# Designing a minibinder for a thioredoxin-like protein

The target is a thioredoxin-like protein from Haliotis.

Target sequence: MQMLTTKAGFDQALASSAGLVVVFFTADWSGPCRMMKPEAELMATKYSNVAFFMVNVDENSDTAEKCKIEGLPTFKFYKNGTEVDSLVGASGAGFEDKITHNQ

Starting binder: QNISERVLEDITYALYYFIYDGPVTSFSQALDYIQRKAGRDLDVDKDDVEEVQDAMDKDDYDELQRIKEESDDEDEAFEKIKDVVEDVLENQ

Co-folded model of the target and the binder:
């Protein structure tokens, strides 16, 4: 799962992806984020037609601020460069439900 | 010696509340939130929390999740999580 380290890289990832894009906003000090990372990697394998990316909010704060991240973990769902859904919190079942609903 | 009881308790408090979702997006926000829950200042920084979490494996996280789900009492959950943290730190 690719880490997007700049706002420009984030914008390009959304623009270049044809289908559903999922962005996992994370931080290394966040236990819930560390618990969700293996879940997100499993979903990336299971839903190979969905593009998955990560943003570390400490290392790419411009992106986190622009996306109005207010809690961690946050998953943002995009189609055609536009946010279509979001999920805040460490819910594996909730995460998969959002992926299937937005495909 | 290696780990004072106070440092162990502060790290445990940080990990206990970082396992629960909160409306925080920075370490300083998270620490402020946790200190309000604890009712005192904690002597813990981002490197301390990250170091313990780097030493944890999937089994450790599964155990913390189980404690969270099975404990009806916050004090009981805290003591069990403290045991996990202590074991992780001693086995580094």
């Amino acid at each position: 799962m690719q880490m997007l380290t700049t706002k420009a890289g984030f914008d390009q990832a959304l623009a270049s992806s044809a289908g559903l894009v999922v962005v996992f906003f994370t931080a290394d000090w966040s236990g819930p984020c560390r618990m969700m990372k293996p879940e997100a990697e499993l979903m990336a394998t299971k839903y190979s037609n969905v593009a998955f990316f990560m943003v570390n909010v400490d290392e790419n704060s411009d992106t986190a601020e622009k996306c109005k991240i207010e809690g961690l973990p946050t998953f943002k769902f995009y189609k055609n460069g536009t946010e279509v859904d979001s999920l805040v919190g460490a819910s594996g079942a909730g995460f998969e439900d959002k992926i299937t609903h937005n495909q | 010696q290696n780990i004072s009881e106070r440092v162990l308790e502060d790290i445990t408090y940080a990990l206990y509340y970082f396992i629960y979702d909160g409306p925080v997006t920075s370490f300083s926000q998270a620490l402020d939130y946790i200190q309000r829950k604890a009712g005192r200042d904690l002597d813990v920084d981002k490197d301390d929390v990250e170091e313990v979490q780097d030493a944890m494996d999937k089994d450790d996280y599964d155990e913390l999740q189980r404690i969270k789900e099975e404990s009806d009492d916050e004090d009981e959950a805290f003591e069990k999580i403290k045991d996990v943290v202590e074991d992780v730190l001693e086995n580094q």

All structures and binding changes described here are computed predictions, not laboratory measurements.

## Gln65Met

What happens when methionine replaces Gln65 in the binder's fourth helix?

Prediction: The replacement is predicted to be harmless but brings no gain. Either side chain rests against target Met35, and the starting binder remains the best design so far.

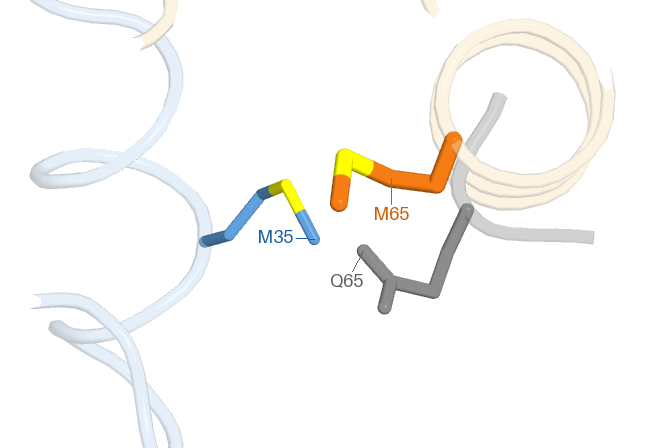
Gln65Met beside target Met35, with the old side chain gray, the new one orange and the target blue. In every panel, a dashed line is a polar contact in that particular model; some don't hold up in repeat predictions, and the text doesn't count them.

## Phe18Asn/Ile19Phe/Val24Ile/Tyr61Leu

How do three loop replacements fare alongside one in helix 4?

Prediction: The modelled interface improves greatly, and all four are carried forward. Binder Phe18 lay against target Trp29, whereas Asn18 hydrogen-bonds to that residue's backbone and forms a backbone-to-backbone bond with target Gly31. Binder Phe19 settles against target Gly31 and Met35, and Ile24 against target Trp29, where their predecessors only grazed the surface. Binder Leu61 loses most of tyrosine's contact with target Arg34 and Met35. A better-anchored loop may outweigh that loss, though this step isolates no single replacement.

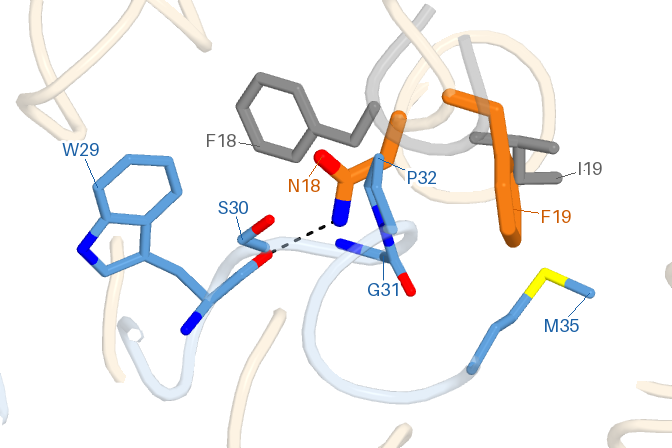
Phe18Asn/Ile19Phe with target Trp29, Gly31 and Met35.

## Gln35Gly

What does glycine do at position 35 of the binder's second helix?

Prediction: It is predicted to destabilize the complex severely and is dropped. Neither residue has a lasting target contact, yet binder Asn18, Ala30 and Val49 all lose interactions with target Trp29. Glycine's flexibility may loosen a helix that supports the binding surface.

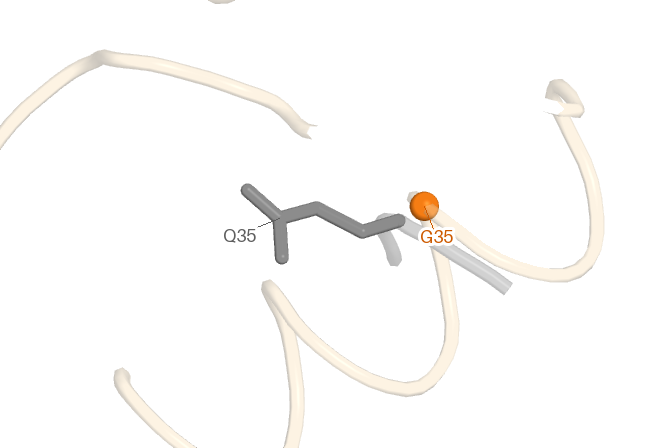
Gln35Gly, with the old binder laid onto the new pose.

## Asn18Asp/Phe19Ala/Ile24Lys/Phe27Tyr

Suppose the binder's loop gains two charges and loses a ring, while helix 2 gains a hydroxyl. What follows?

Prediction: The variant scores far below the best design so far. It cannot be placed reliably, so its contacts are unknown. Binder Ile24 and Phe27 lay against target Trp29, whose ring may suit more polar neighbours poorly, but altering binder Asn18 and Phe19 could matter as much.

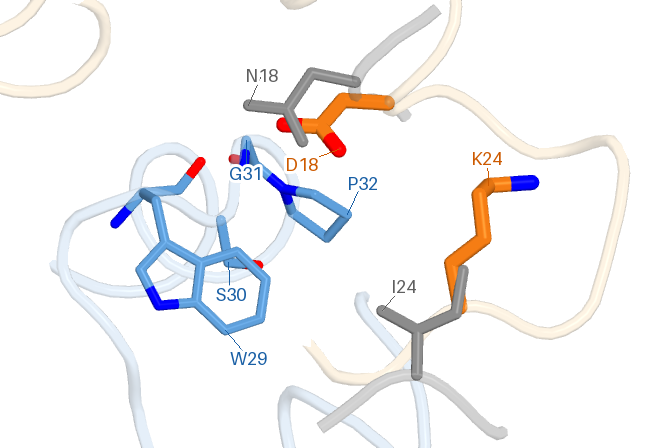
Asn18Asp/Ile24Lys laid onto the earlier pose, near target Trp29 and Gly31.

## Ser26Trp/Gln53Asn

What about a bulky loop residue together with a shorter amide in helix 3?

Prediction: The predicted effect is strongly negative, and no dependable arrangement emerges. Binder Ser26 only brushed target Trp29, while Gln53 hydrogen-bonded to the backbone of target Asp28 and Trp29. Asparagine may reach too little of this surface, or tryptophan may crowd it.

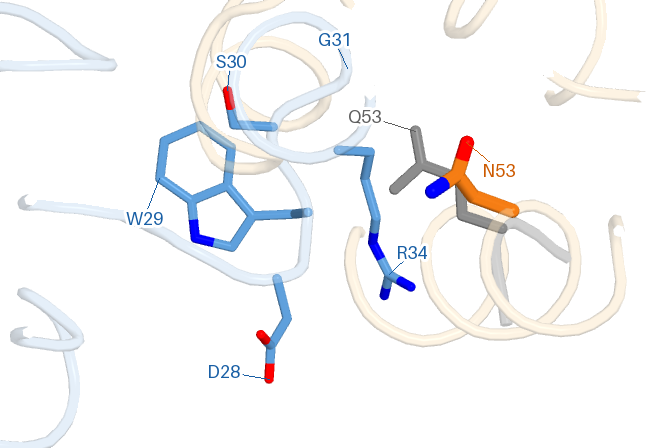
Gln53Asn laid onto the earlier pose, near target Asp28, Trp29 and Arg34.

## Arg40Val

Does it matter if the binder's loop residue Arg40 becomes valine?

Prediction: The replacement is predicted to be harmful. Neither side chain steadily touches the target, so the contacts do not explain why.

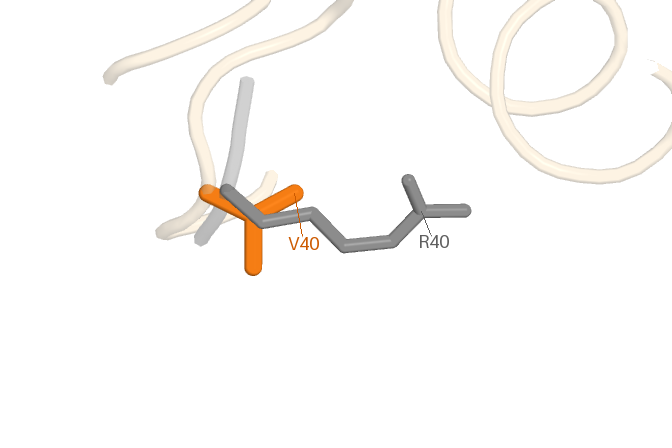
Arg40Val, with no target residue near enough to draw.

## Phe19Val/Gln53Pro/Asp54Asn/Leu61Asn

How does the binder respond to changes across its loop and helices 3 and 4?

Prediction: The modelled interface deteriorates sharply, leaving the binder's position uncertain. Proline may distort helix 3, and neutral Asn54 cannot keep aspartate's salt bridge to target Arg34. The ring that met target Met35 also goes, so several causes are possible.

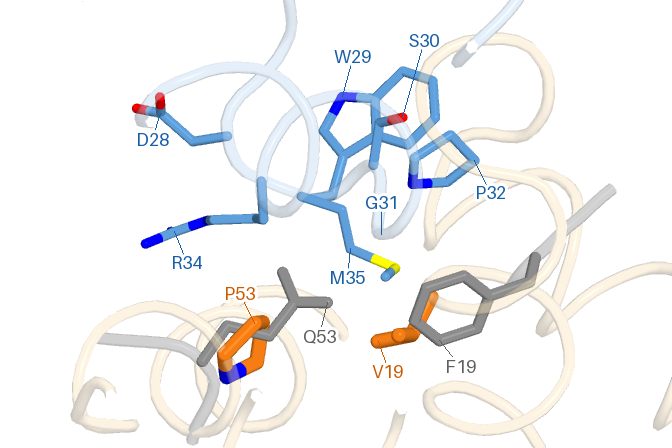
Gln53Pro/Phe19Val laid onto the earlier pose, near target Trp29, Arg34 and Met35.

## Asn18Tyr/Phe19Val

What if the binder carries an aromatic ring at position 18 instead of 19?

Prediction: This step is predicted to be very harmful and yields no trustworthy placement. Tyrosine probably cannot reproduce asparagine's hydrogen bond to the backbone of target Trp29, and valine offers less surface to target Gly31 and Met35.

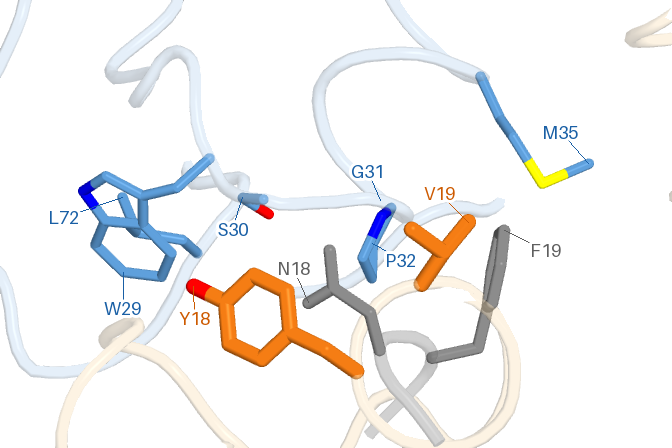
Asn18Tyr/Phe19Val laid onto the earlier pose, near target Trp29, Gly31 and Met35.

## Asn18Gly

And if binder position 18 simply loses its side chain?

Prediction: The variant scores below the best design so far. Asparagine's hydrogen bonds to target Trp29 and Gly31 disappear, and glycine merely grazes target Pro32. Binder Gln53 picks up a bond to target Gly31, apparently too little compensation. This lone replacement suggests that asparagine itself contributes.

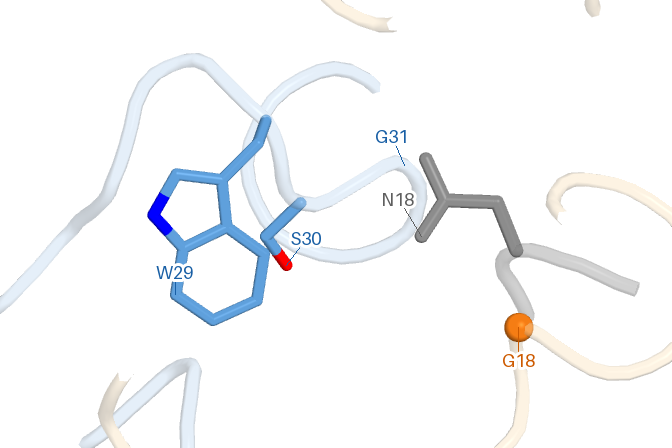
Asn18Gly with target Trp29, Ser30 and Gly31.

## Asn18Leu/Glu50Asp

What comes of leucine in the loop and a shorter acid in helix 3?

Prediction: The pair is predicted to destabilize the complex greatly, and the new contacts are unresolved. Leucine lacks the hydrogen-bonding amide of binder Asn18. Binder Glu50 pressed against target Asp28 and Trp29 despite the like charges of target Asp28 and Asp58; aspartate keeps the charge and may lose the packing.

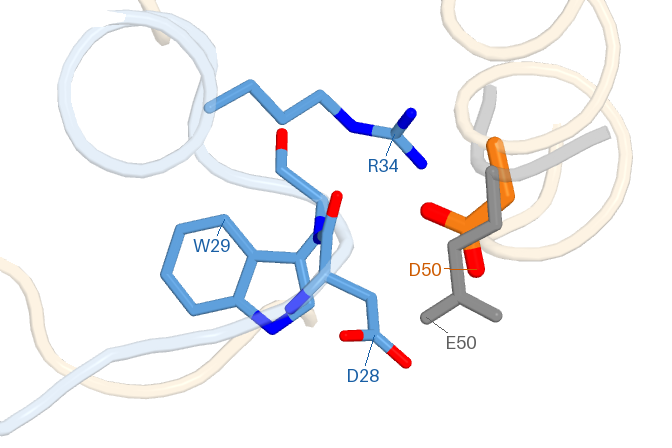
Glu50Asp with target Asp28, Trp29 and Arg34.

## Tyr20Glu/Phe27Lys

How do charged side chains fare in place of two binder aromatics?

Prediction: The predicted effect is heavily negative, with no settled binding geometry. The binder's loop residue Tyr20 touched the target only lightly, but Phe27 in helix 2 leaned on target Trp29. Trading that nonpolar contact for a charge is one plausible cost.

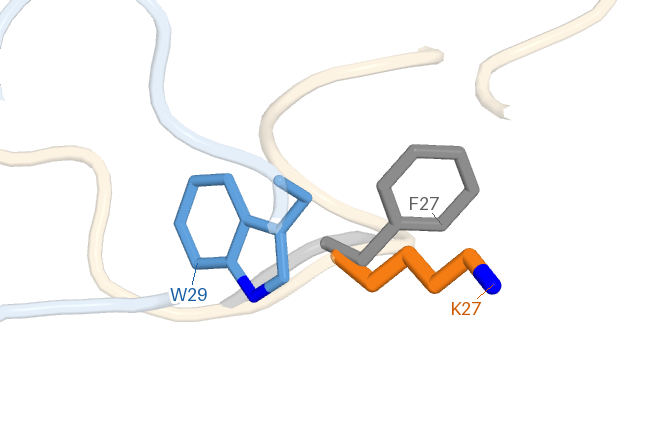
Phe27Lys beside target Trp29.

## Phe19Leu/Ile24Met

What if two loop residues change shape but stay hydrophobic?

Prediction: The modelled interface deteriorates. Binder Leu19 only skims target Pro32, giving up phenylalanine's contacts with target Gly31 and Met35, and binder Met24 meets target Trp29 more loosely than isoleucine did. Shape seems to matter as well as hydrophobicity.

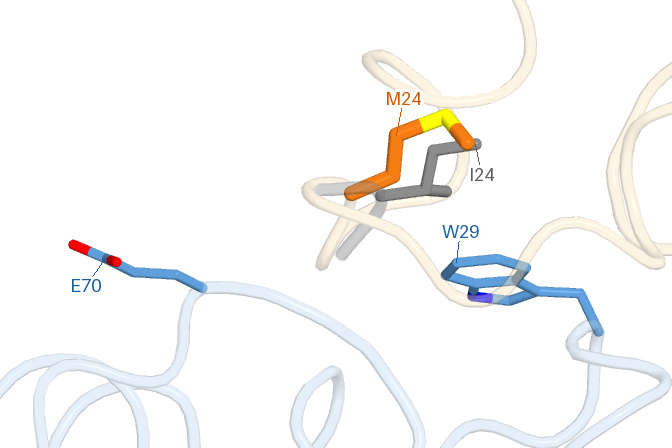
Ile24Met with target Trp29 and Glu70.

## Val49Gln

What does glutamine do in place of Val49 in the binder's third helix?

Prediction: It is predicted to be highly harmful. Valine sat against target Trp29, and the variant has no reliable placement. The spot probably needs a compact nonpolar group rather than a longer, polar one.

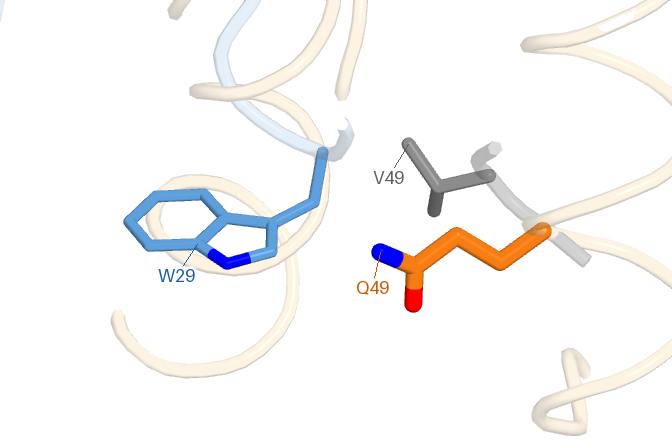
Val49Gln laid onto the earlier pose, beside target Trp29.

## Thr25Tyr/Ala30Pro/Gln53Trp/Asp54Gln

What happens when two aromatics, a proline and a neutral amide arrive together?

Prediction: The variant scores far below the best design so far, and its contacts cannot be trusted. The binder's loop residue Thr25 fitted against target Ile69, Glu70 and Gly71, and Ala30 against target Trp29. Crowding by the rings, proline in helix 2 or losing the salt bridge to target Arg34 could each contribute.

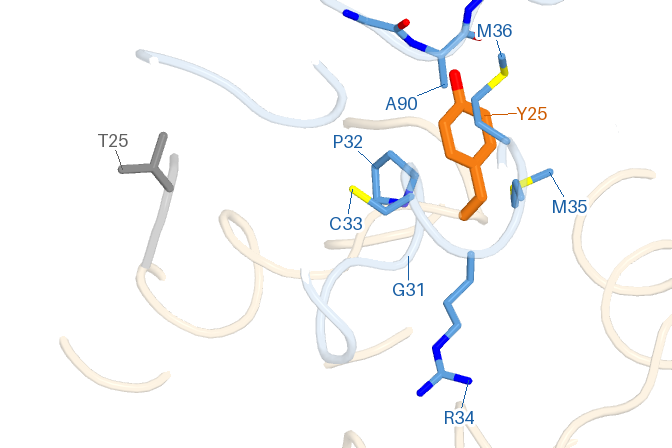
Thr25Tyr laid onto the earlier pose, with target residues including Pro32, Met35 and Ala90.

## Gln53Leu

What if binder Gln53, in helix 3, becomes leucine?

Prediction: The replacement is predicted to be helpful and joins the best design so far. Glutamine's hydrogen bonds to the backbone of target Asp28 and Trp29 are lost, but leucine nestles against target Trp29 and keeps the contact with target Arg34. Nonpolar packing may be worth more here than bonds made by an amide that must first shed water.

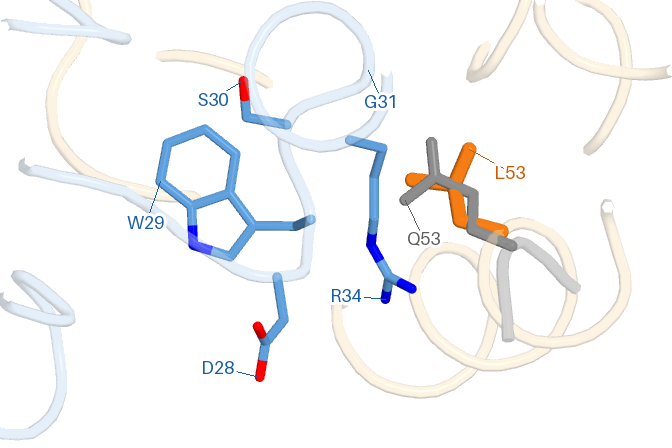
Gln53Leu with target Asp28, Trp29 and Arg34.

## Tyr20Leu/Ala30Gln

How does leucine in the loop combine with glutamine in helix 2?

Prediction: The predicted effect is negative, so neither is kept. Binder Leu20 loses tyrosine's light touch on target Trp29 and Ser30, while Gln30, like alanine, meets target Trp29. Binder Phe19 and Leu53 even gain contacts, with target Pro32 and Gly31 respectively, so the contacts give no clear explanation.

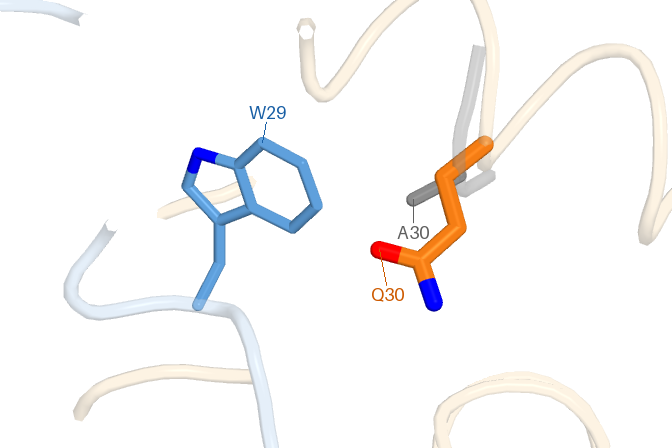
Ala30Gln beside target Trp29.

## Gly22Gln/Ala30Leu

What about leucine at binder position 30, with glutamine at loop position 22?

Prediction: The pair is predicted to stabilize the complex and is carried forward. Binder position 22 makes no lasting target contact before or after, while Leu30 takes over alanine's contact with target Trp29. Its larger nonpolar surface may cover the ring better, though Gln22 could also help by stiffening the loop.

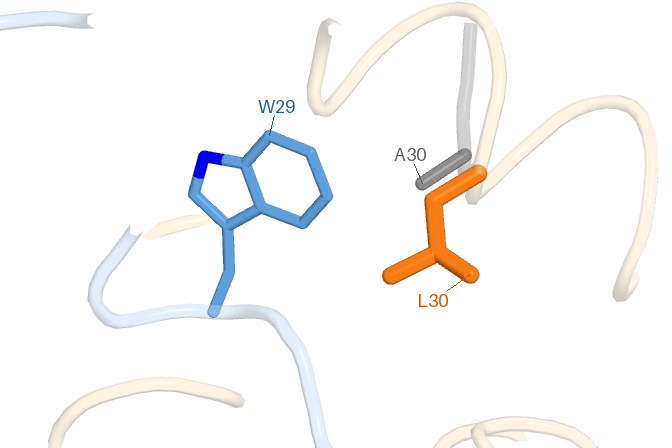
Ala30Leu beside target Trp29.

## Pro23Ser/Ser26Pro/Lys46Leu/Leu53Trp

What follows if the loop's proline moves and two residues of helix 3 change?

Prediction: The modelled interface deteriorates drastically, with no credible placement. Binder Leu46 cannot retain lysine's salt bridge to target Asp58, and Trp53 may be too large for leucine's place against target Trp29 and Arg34. Moving the proline could also reshape the loop.

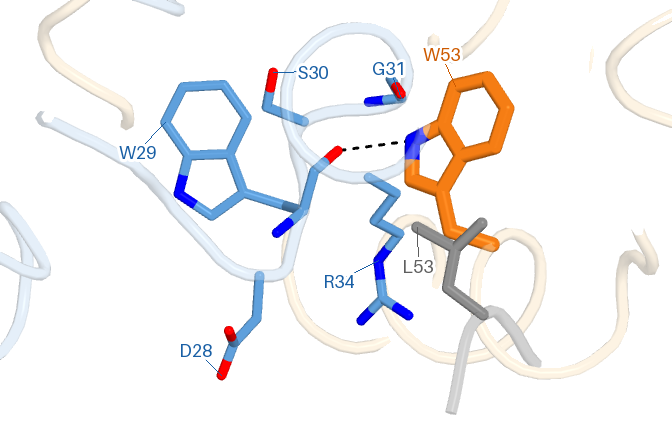
Leu53Trp with target Asp28, Trp29 and Arg34.

## What this target wants from a binder

The best design overall carries Phe18Asn/Ile19Phe/Gly22Gln/Val24Ile/Ala30Leu/Gln53Leu/Tyr61Leu, and its confidently modelled complex scores far above the start.

Final binder: QNISERVLEDITYALYYNFYDQPITSFSQLLDYIQRKAGRDLDVDKDDVEEVLDAMDKDDLDELQRIKEESDDEDEAFEKIKDVVEDVLENQ

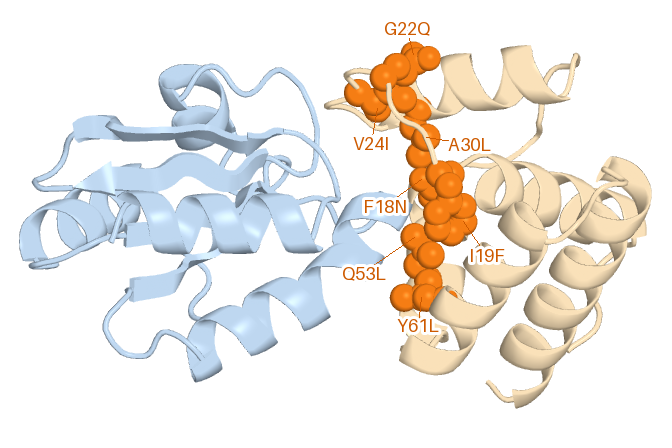
The whole final complex, with the target pale blue, the binder pale orange and side chains that differ from the start as orange spheres.

The predictions favor surrounding target Trp29 with well-fitted nonpolar side chains: binder Ile24, Phe27, Leu30, Val49 and Leu53. Single replacements support the last two most directly. In the binder's loop, they favor Asn18 for hydrogen bonds to the backbone of target Trp29 and Gly31, and an aromatic Phe19 against target Met35.

Around this core, binder Thr25 lies along target residues 69 to 71, and binder Lys46 and Asp54 form salt bridges with target Asp58 and Arg34 respectively. These seem worth keeping, although none is tested alone.

The predictions disfavor glutamine at binder position 49, removing the side chain of Asn18, and glycine at position 35 in helix 2, even though it makes no steady target contact. Less directly, the combined replacements argue against charges at binder positions 24 and 27, tryptophan at 53, and proline within the helices.